# Shaping a nanobody against a fungal A/B barrel protein

Our target is a stress-response A/B barrel domain-containing protein from Pleurotus ostreatus, and our binder is a nanobody. Nothing here is measured: every structure and every effect on binding is a prediction.

The target sequence: MTYIHFALSKFKPEVDAAAKDAIFQKAGELVKQLDVPGLIRVHAGPPADPTYAGGYEFALTAEFEDIRGFQAYLPHPAHIKLLKLTKGLTIPSSLISYQIDTSKKVAAKL

The starting nanobody: DVQLQASGGGSVQAGGSLRLSCVASQNIAKVYTFGWYRQVPGSQRERVALILLDFTFYAGSVEGRFTISRDNAKNSIYLQMNNLKPEDSAVYYCRASRGKAYWGQGTQVTVSS

A model of the two together, with the target as the first chain:
Amino acid sequence: MTYIHFALSKFKPEVDAAAKDAIFQKAGELVKQLDVPGLIRVHAGPPADPTYAGGYEFALTAEFEDIRGFQAYLPHPAHIKLLKLTKGLTIPSSLISYQIDTSKKVAAKL
Amino acid sequence: DVQLQASGGGSVQAGGSLRLSCVASQNIAKVYTFGWYRQVPGSQRERVALILLDFTFYAGSVEGRFTISRDNAKNSIYLQMNNLKPEDSAVYYCRASRGKAYWGQGTQVTVSS
Repeated sequence: MTYIHFALSKFKPEVDAAAKDAIFQKAGELVKQLDVPGLIRVHAGPPADPTYAGGYEFALTAEFEDIRGFQAYLPHPAHIKLLKLTKGLTIPSSLISYQIDTSKKVAAKL
Repeated sequence: DVQLQASGGGSVQAGGSLRLSCVASQNIAKVYTFGWYRQVPGSQRERVALILLDFTFYAGSVEGRFTISRDNAKNSIYLQMNNLKPEDSAVYYCRASRGKAYWGQGTQVTVSS
């Protein structure tokens, strides 16, 4: 059973291709610094195929053993640096922060 | 179109410093991405530093030694290069972009051991 976090954002119009490339390089360095207990995996990147991405260009996903890992991730220095990087260069109203708790049962109704 | 004039290259001993300057031909808005790139013969041009708004980005090989800055009043960007190493020897190019990219001519930096 895991706790899966997603964060998606759209870049500001000023952020061109060269700036996006630099941002993803920095984000890749920062996610490697996440030594959070219970972190299973983390990735940050652009959409592999932008066709159905709704104009979203930055995504981070992080998977934890349970919610306690996510709670420890939130104040982690590398996450704070990611927030500073993305908040300054993304459209604030575009932010999606979404979590799936796979320990919760979802009932199907027919 | 934006025209860019790069200067400040030269020869220096390892451990030394140089300051590159790049002057734009027109009032550069703070919405442009500015950067310095470098190229050695036989290799692709690599990104060294970028600045957009108040955010700066550096190649890992130069972080802590190089500083990019912008002076909008002088239509200029700068690269302060400290603690230079022989592997920093290259032709340095400034670049400005906002979708379309504009390049300055190169300025040679040579660092001898």

Numbering runs sequentially along each chain, not by an antibody scheme. The site spans two target helices and their adjoining loops. It offers nonpolar side chains, including A22, I23, L85 and L89, alongside charged ones such as E14, D16, D21 and K26.

At the start, the binder's CDR2 covers the nonpolar patch, CDR1 and CDR3 reach target E14 and D16, and framework R47 pairs with target D21. Each round mutates the binder's parent sequence, meaning the best design so far.

## Round 1: F57V

Judged against the parent sequence, F57V confers improved predicted binding. In CDR2, F57 lies against target A22, I23 and L85, whereas the smaller valine meets A22, Q25 and K26. The pose shifts: binder V31, T33 and L50 give up contacts, while Y32 gains a hydrogen bond to target E14 and packs against E14 and L89. Removing the ring may let the binder settle more comfortably. We keep V57.

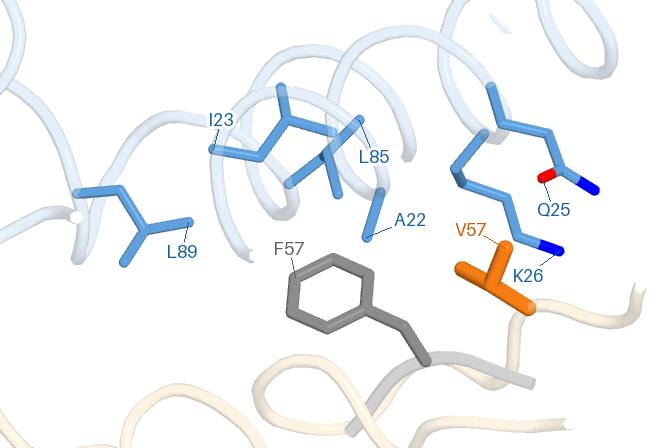
F57V near target A22, I23, Q25, K26 and L85, with the old side chain gray, the new one orange and target residues blue. The close-ups each come from a single predicted structure, whose polar contacts are dashed; a bond that most other predictions lack is treated as absent in the text.

## Round 2: F55W, T56D, Y58L, G99N

With F55W, T56D, Y58L and G99N, predicted binding comes out far weaker. In the parent sequence, F55 nestles among target K26, K81, K84 and L85, the backbones of T56 and Y58 hydrogen-bond to target K26 and Q25, and G99 sits at the edge. The variant has no reliable placement. Tryptophan may be too bulky, but we cannot single it out.

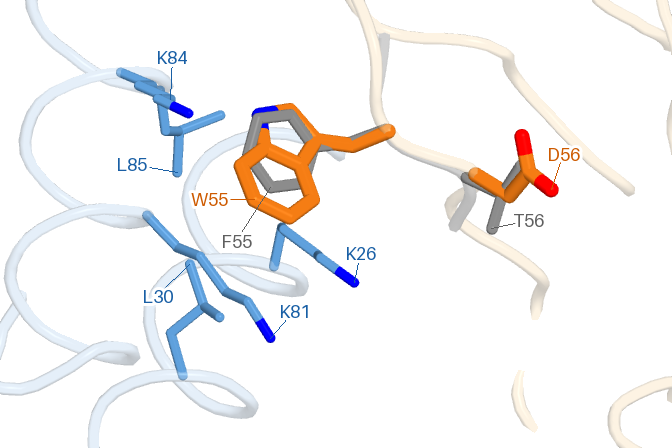
F55W and T56D near target K26, L30, K81, K84 and L85.

## Round 3: L52I, L53N

Put simply, L52I and L53N are expected to make this binder stick more tightly. Isoleucine keeps CDR2 against target I23 and L89, trading A22 and L85 for A19. Where L53 only packs against target L89, asparagine hydrogen-bonds to the backbone of K84, L85 and K87. An amide suits the exposed backbone at a helix end, which plausibly helps, though the mutations arrive together. Both go forward.

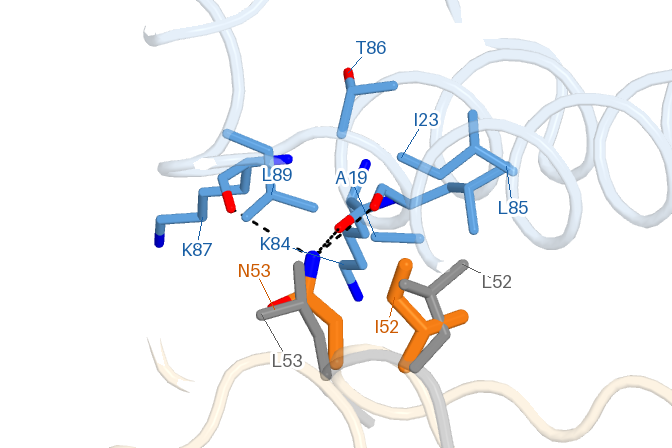
L52I and L53N beside target A19, I23, K84, L85, K87 and L89.

## Round 4: I52D, N53R, F55M, Y58N

The I52D, N53R, F55M, Y58N variant, modelled with the target, appears a much weaker binder. Aspartate brings charge to the nonpolar patch and retains only target A19. Arginine exchanges the backbone hydrogen bonds for a salt bridge to target E14, close to the like-charged K12. As the pose shifts, M55 moves toward target A19 and I23, and binder positions 58 and 32 lose their contacts. The new salt bridge apparently cannot compensate, and we discard the variant.

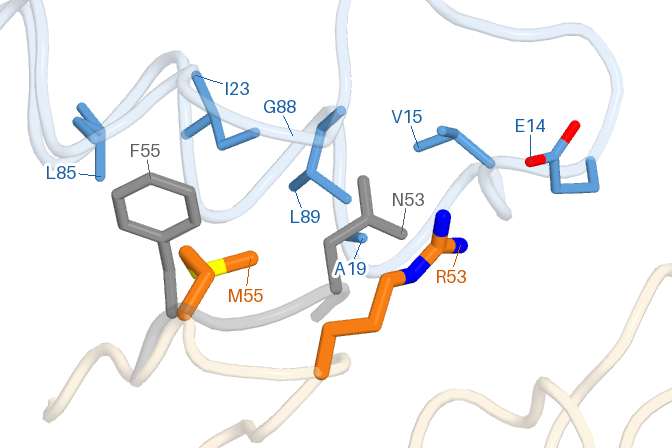
F55M and N53R near target E14, A19, I23, L85 and L89, with the old binder laid onto the new pose.

## Round 5: F55W, Y58F, S97Y, A101P

Under F55W, Y58F, S97Y and A101P, predicted affinity moves sharply downward. No dependable pose emerges, so we cannot follow the CDR2 contacts or the hydrogen bond from S97 to target D16. This is the second such result with W55, which casts suspicion on it, although a large tyrosine and a rigid proline in CDR3 could also be responsible.

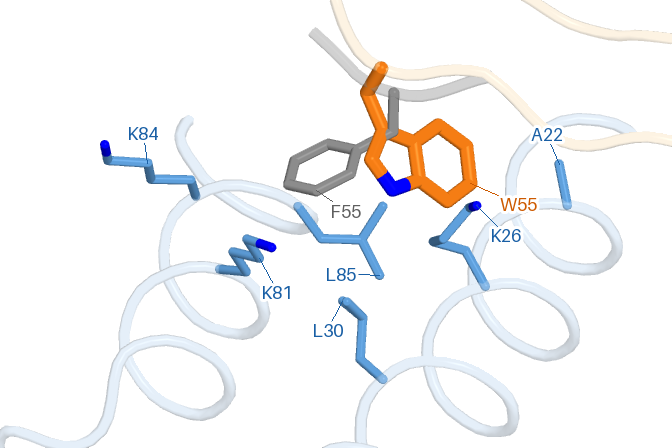
F55W near target K26, L30, K81, K84 and L85, with the variant laid onto the earlier design's pose.

## Round 6: I52V, F55V, T56E, R95H

The I52V, F55V, T56E, R95H variant is predicted to bind less avidly than the parent sequence. V52 reaches target I23 and L85 but misses A19 and L89. V55 keeps the same neighbours with less surface, and E56 preserves the backbone hydrogen bond. In CDR3, the shorter, mostly neutral histidine loses the salt bridge from R95 to target D16. Thinner packing and lost charge pairing may both contribute.

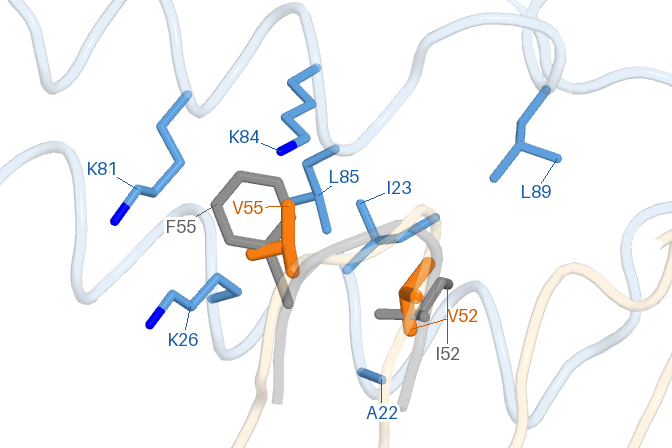
F55V and I52V among target I23, K26, K81, K84, L85 and L89.

## Round 7: Y32K, R95L

Against the parent sequence, Y32K with R95L confers greatly diminished predicted binding. In CDR1, lysine rests on target G88 and L89 without pairing with E14, so tyrosine's contacts with that glutamate disappear. Leucine cannot replace the salt bridge to target D16 and only grazes A18. The binder thus loosens its hold on the acidic loop from two sides, a likely cause.

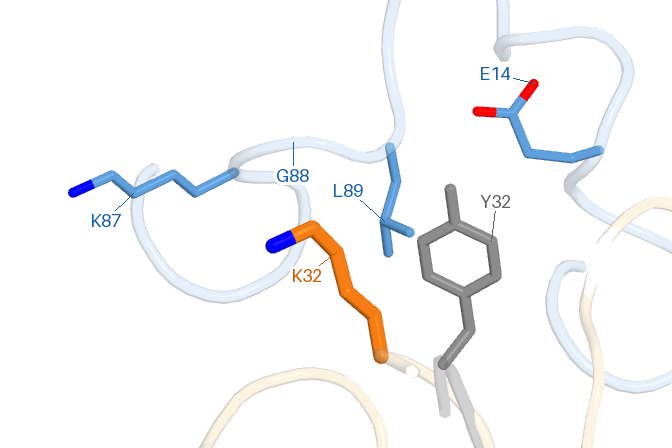
Y32K beside target E14, K87, G88 and L89.

## Round 8: Y32P, R95K

With Y32P and R95K, modelled binding comes out much weaker. Lysine keeps the salt bridge to target D16, but proline touches only target L89. Binder T33 also leaves target A19, and R47 loses its bonds to target D21 and Q25. Positive charge at 95 is therefore not enough here, and proline may be distorting CDR1.

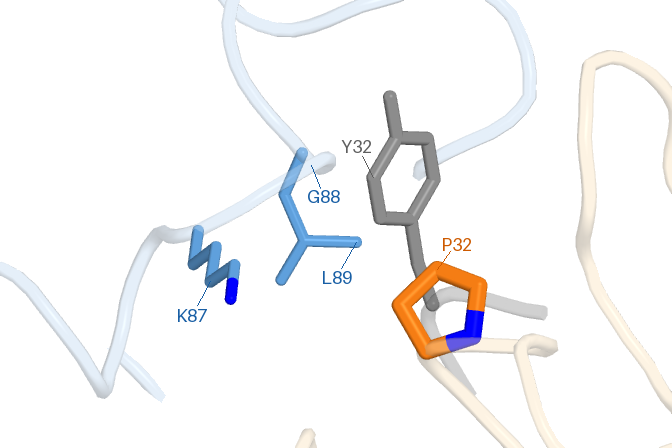
Y32P near target K87, G88 and L89, with the old binder laid onto the new pose.

## Round 9: Y32G, T33E

Y32G and T33E are predicted to make the binder stick far less tightly. Glycine has no side chain to offer target E14 or L89, and binder I52 slips off L89 too. Where T33 packs against target A19, glutamate places a negative charge near target D16. Lost packing and repulsion probably compound each other.

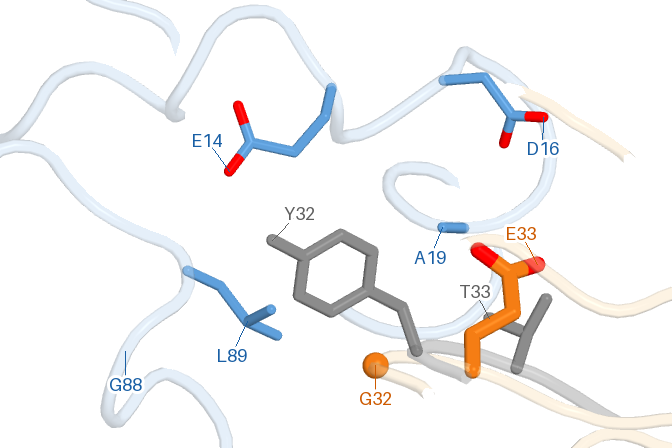
Y32G and T33E near target E14, D16, A19 and L89.

## Round 10: G99N, A101L

Modelled in the complex, the G99N, A101L variant seems a weaker binder. Both CDR3 positions merely brush the target's acidic loop, before and after. The losses lie elsewhere: binder Y32 leaves target E14, and I52 leaves A19. The larger side chains may nudge neighbouring loops without adding useful contact, so the parent sequence stands.

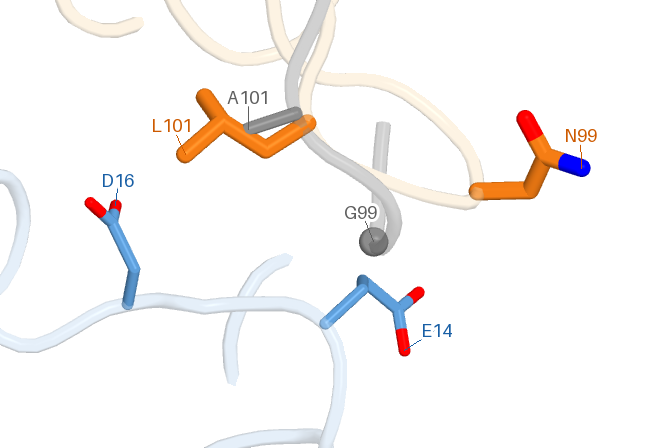
G99N and A101L near target E14 and D16, with the old binder laid onto the new pose.

## Round 11: A29T, Y32I

Under A29T and Y32I, computed affinity moves upward. Position 29 stays clear of the target. Isoleucine gives up tyrosine's hydrogen bond but packs against target E14, V15 and L89, while binder G99 gains a backbone-to-backbone hydrogen bond with E14. A branched nonpolar side chain seems to fit here better than lysine, proline or glycine, though an indirect role for T29 remains possible. We carry both forward.

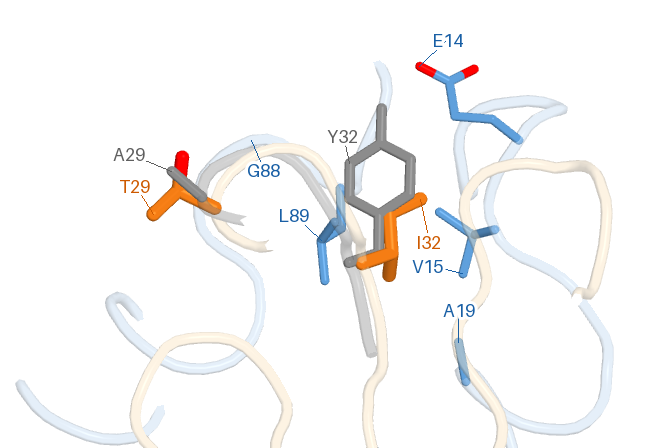
Y32I, made together with A29T, near target E14, V15 and L89.

## Round 12: I52P

The I52P variant is expected to bind far less avidly. Isoleucine spans target A19, I23 and L89, whereas proline hardly reaches L89. Binder I32 also loses that leucine, and R47 loses its salt bridge to target D21. This lone mutation shows that position 52 matters, presumably through packing, backbone shape or both.

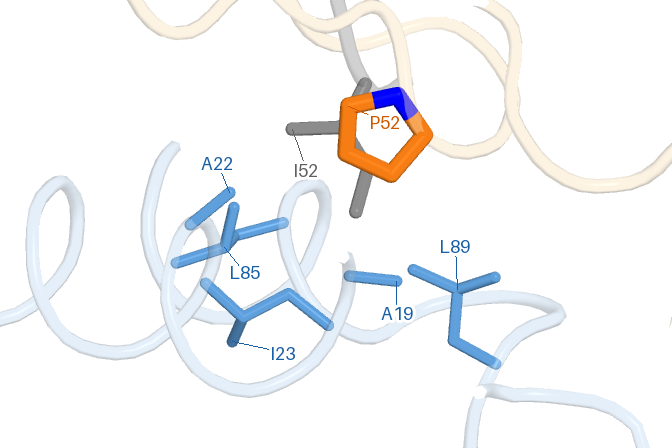
I52P facing target A19, A22, I23, L85 and L89.

## Round 13: D54E

Judged against the parent sequence, D54E confers essentially no change in predicted binding. Aspartate has no lasting target contact in this CDR2 position. The longer glutamate leans on target K84 but forms no salt bridge, which may be why it adds so little. We keep D54 in the parent sequence.

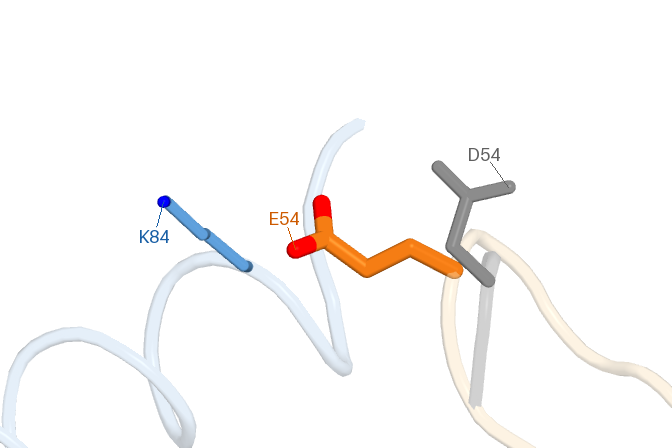
D54E beside target K84.

## Round 14: V31L

With V31L, predicted binding comes out about equal to that of the parent sequence. Neither side chain holds the target from this CDR1 position. Binder L50 and R98 pick up target A22 and E14, while I32 loses V15, changes that may offset one another. The parent sequence is unchanged.

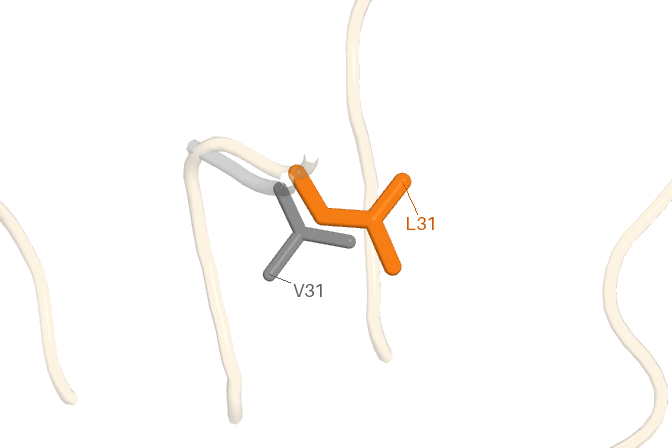
V31L, with no target residue close enough to be drawn.

## Round 15: V31L, F34L, D54E, S97A

Together, V31L, F34L, D54E and S97A are expected to make the binder stick more tightly. Positions 31 and 34 stay off the target, E54 again meets target K84, and binder R98 packs against target E14. Alanine actually gives up the hydrogen bond from S97 to target D16. Since V31L and D54E are each neutral alone, the gain presumably comes from F34L, S97A or the combination, but the contacts do not explain it. All four go forward.

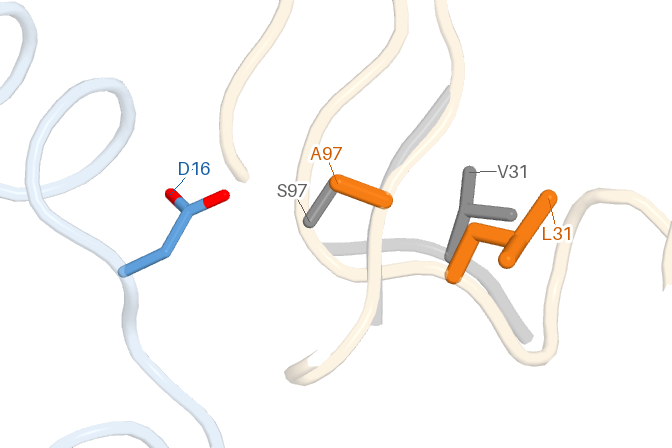
S97A and V31L, with target D16 drawn.

## Round 16: N53L, V57F

The N53L, V57F variant, modelled with the target, looks a much weaker binder. Both positions return to their starting residues. Leucine packs against target G88 and L89 but cannot make asparagine's hydrogen bonds, and phenylalanine keeps target A22 and K26 while losing Q25. Binder I32 and T33 lose packing too. This agrees with rounds 1 and 3, without separating the two effects.

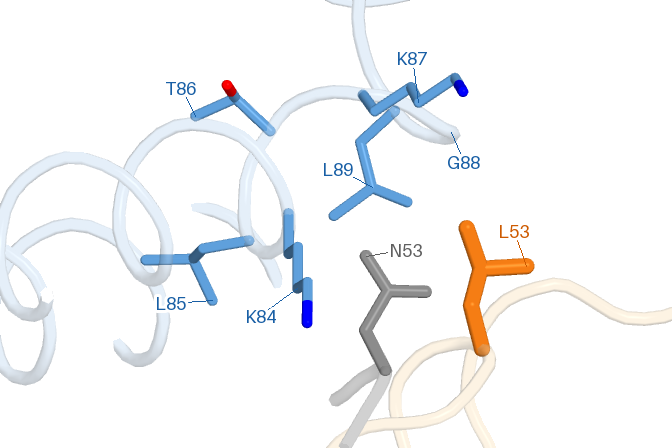
N53L beside target K84, L85, K87, G88 and L89.

## Round 17: I52W, V57W

Under I52W and V57W, predicted affinity falls steeply. W52 trades target A19 and L89 for A22 and L85, and W57 loses K26. The rings add hydrogen bonds to the target's L85 backbone and Q25, but binder N53 and R47 lose theirs to those same residues, and I32 leaves target L89. The extra bulk seems to displace existing contacts, so we keep the parent sequence.

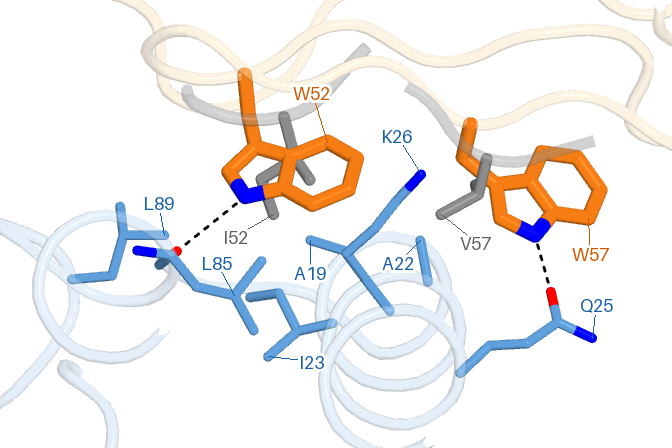
I52W and V57W near target A19, A22, I23, Q25, K26, L85 and L89.

## What this target wants

The best design comes from round 15 and carries A29T, V31L, Y32I, F34L, L52I, L53N, D54E, F57V and S97A. It is predicted to bind far better than the start, with a confidently modelled interface.

Its sequence: DVQLQASGGGSVQAGGSLRLSCVASQNITKLITLGWYRQVPGSQRERVALIINEFTVYAGSVEGRFTISRDNAKNSIYLQMNNLKPEDSAVYYCRAARGKAYWGQGTQVTVSS

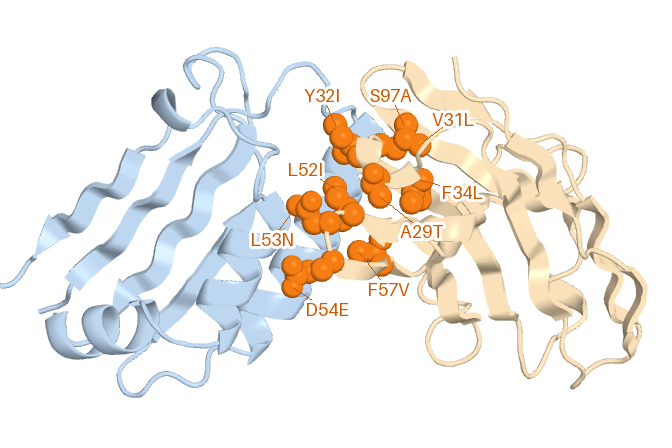
The whole final complex, with the target pale blue, the binder pale orange and side chains that differ from the start as orange spheres.

The predictions favor medium-sized, branched nonpolar side chains in the binder: I52 against target A19, I23 and L89, I32 against E14, V15 and L89, and V57 against A22, Q25 and K26. They favor keeping F55 between target L85 and the nearby lysines, although it is never changed alone.

Around that packing, they favor precise polar contacts. Binder N53 bonds to the backbone of target K84, L85 and K87, while the backbones of T56, Y58 and G99 hold target K26, Q25 and E14. Binder R47, R95 and R98 pair with target D21, D16 and E14, respectively. Positions 31 and 54 tolerate conservative changes.

The predictions argue against proline at 52 and aromatic bulk at 57. With less certainty, because these mutations come in groups, they also discourage tryptophan at 52 or 55, acidic residues at 33 or 52, lysine, proline or glycine at 32, and giving up N53 or R95.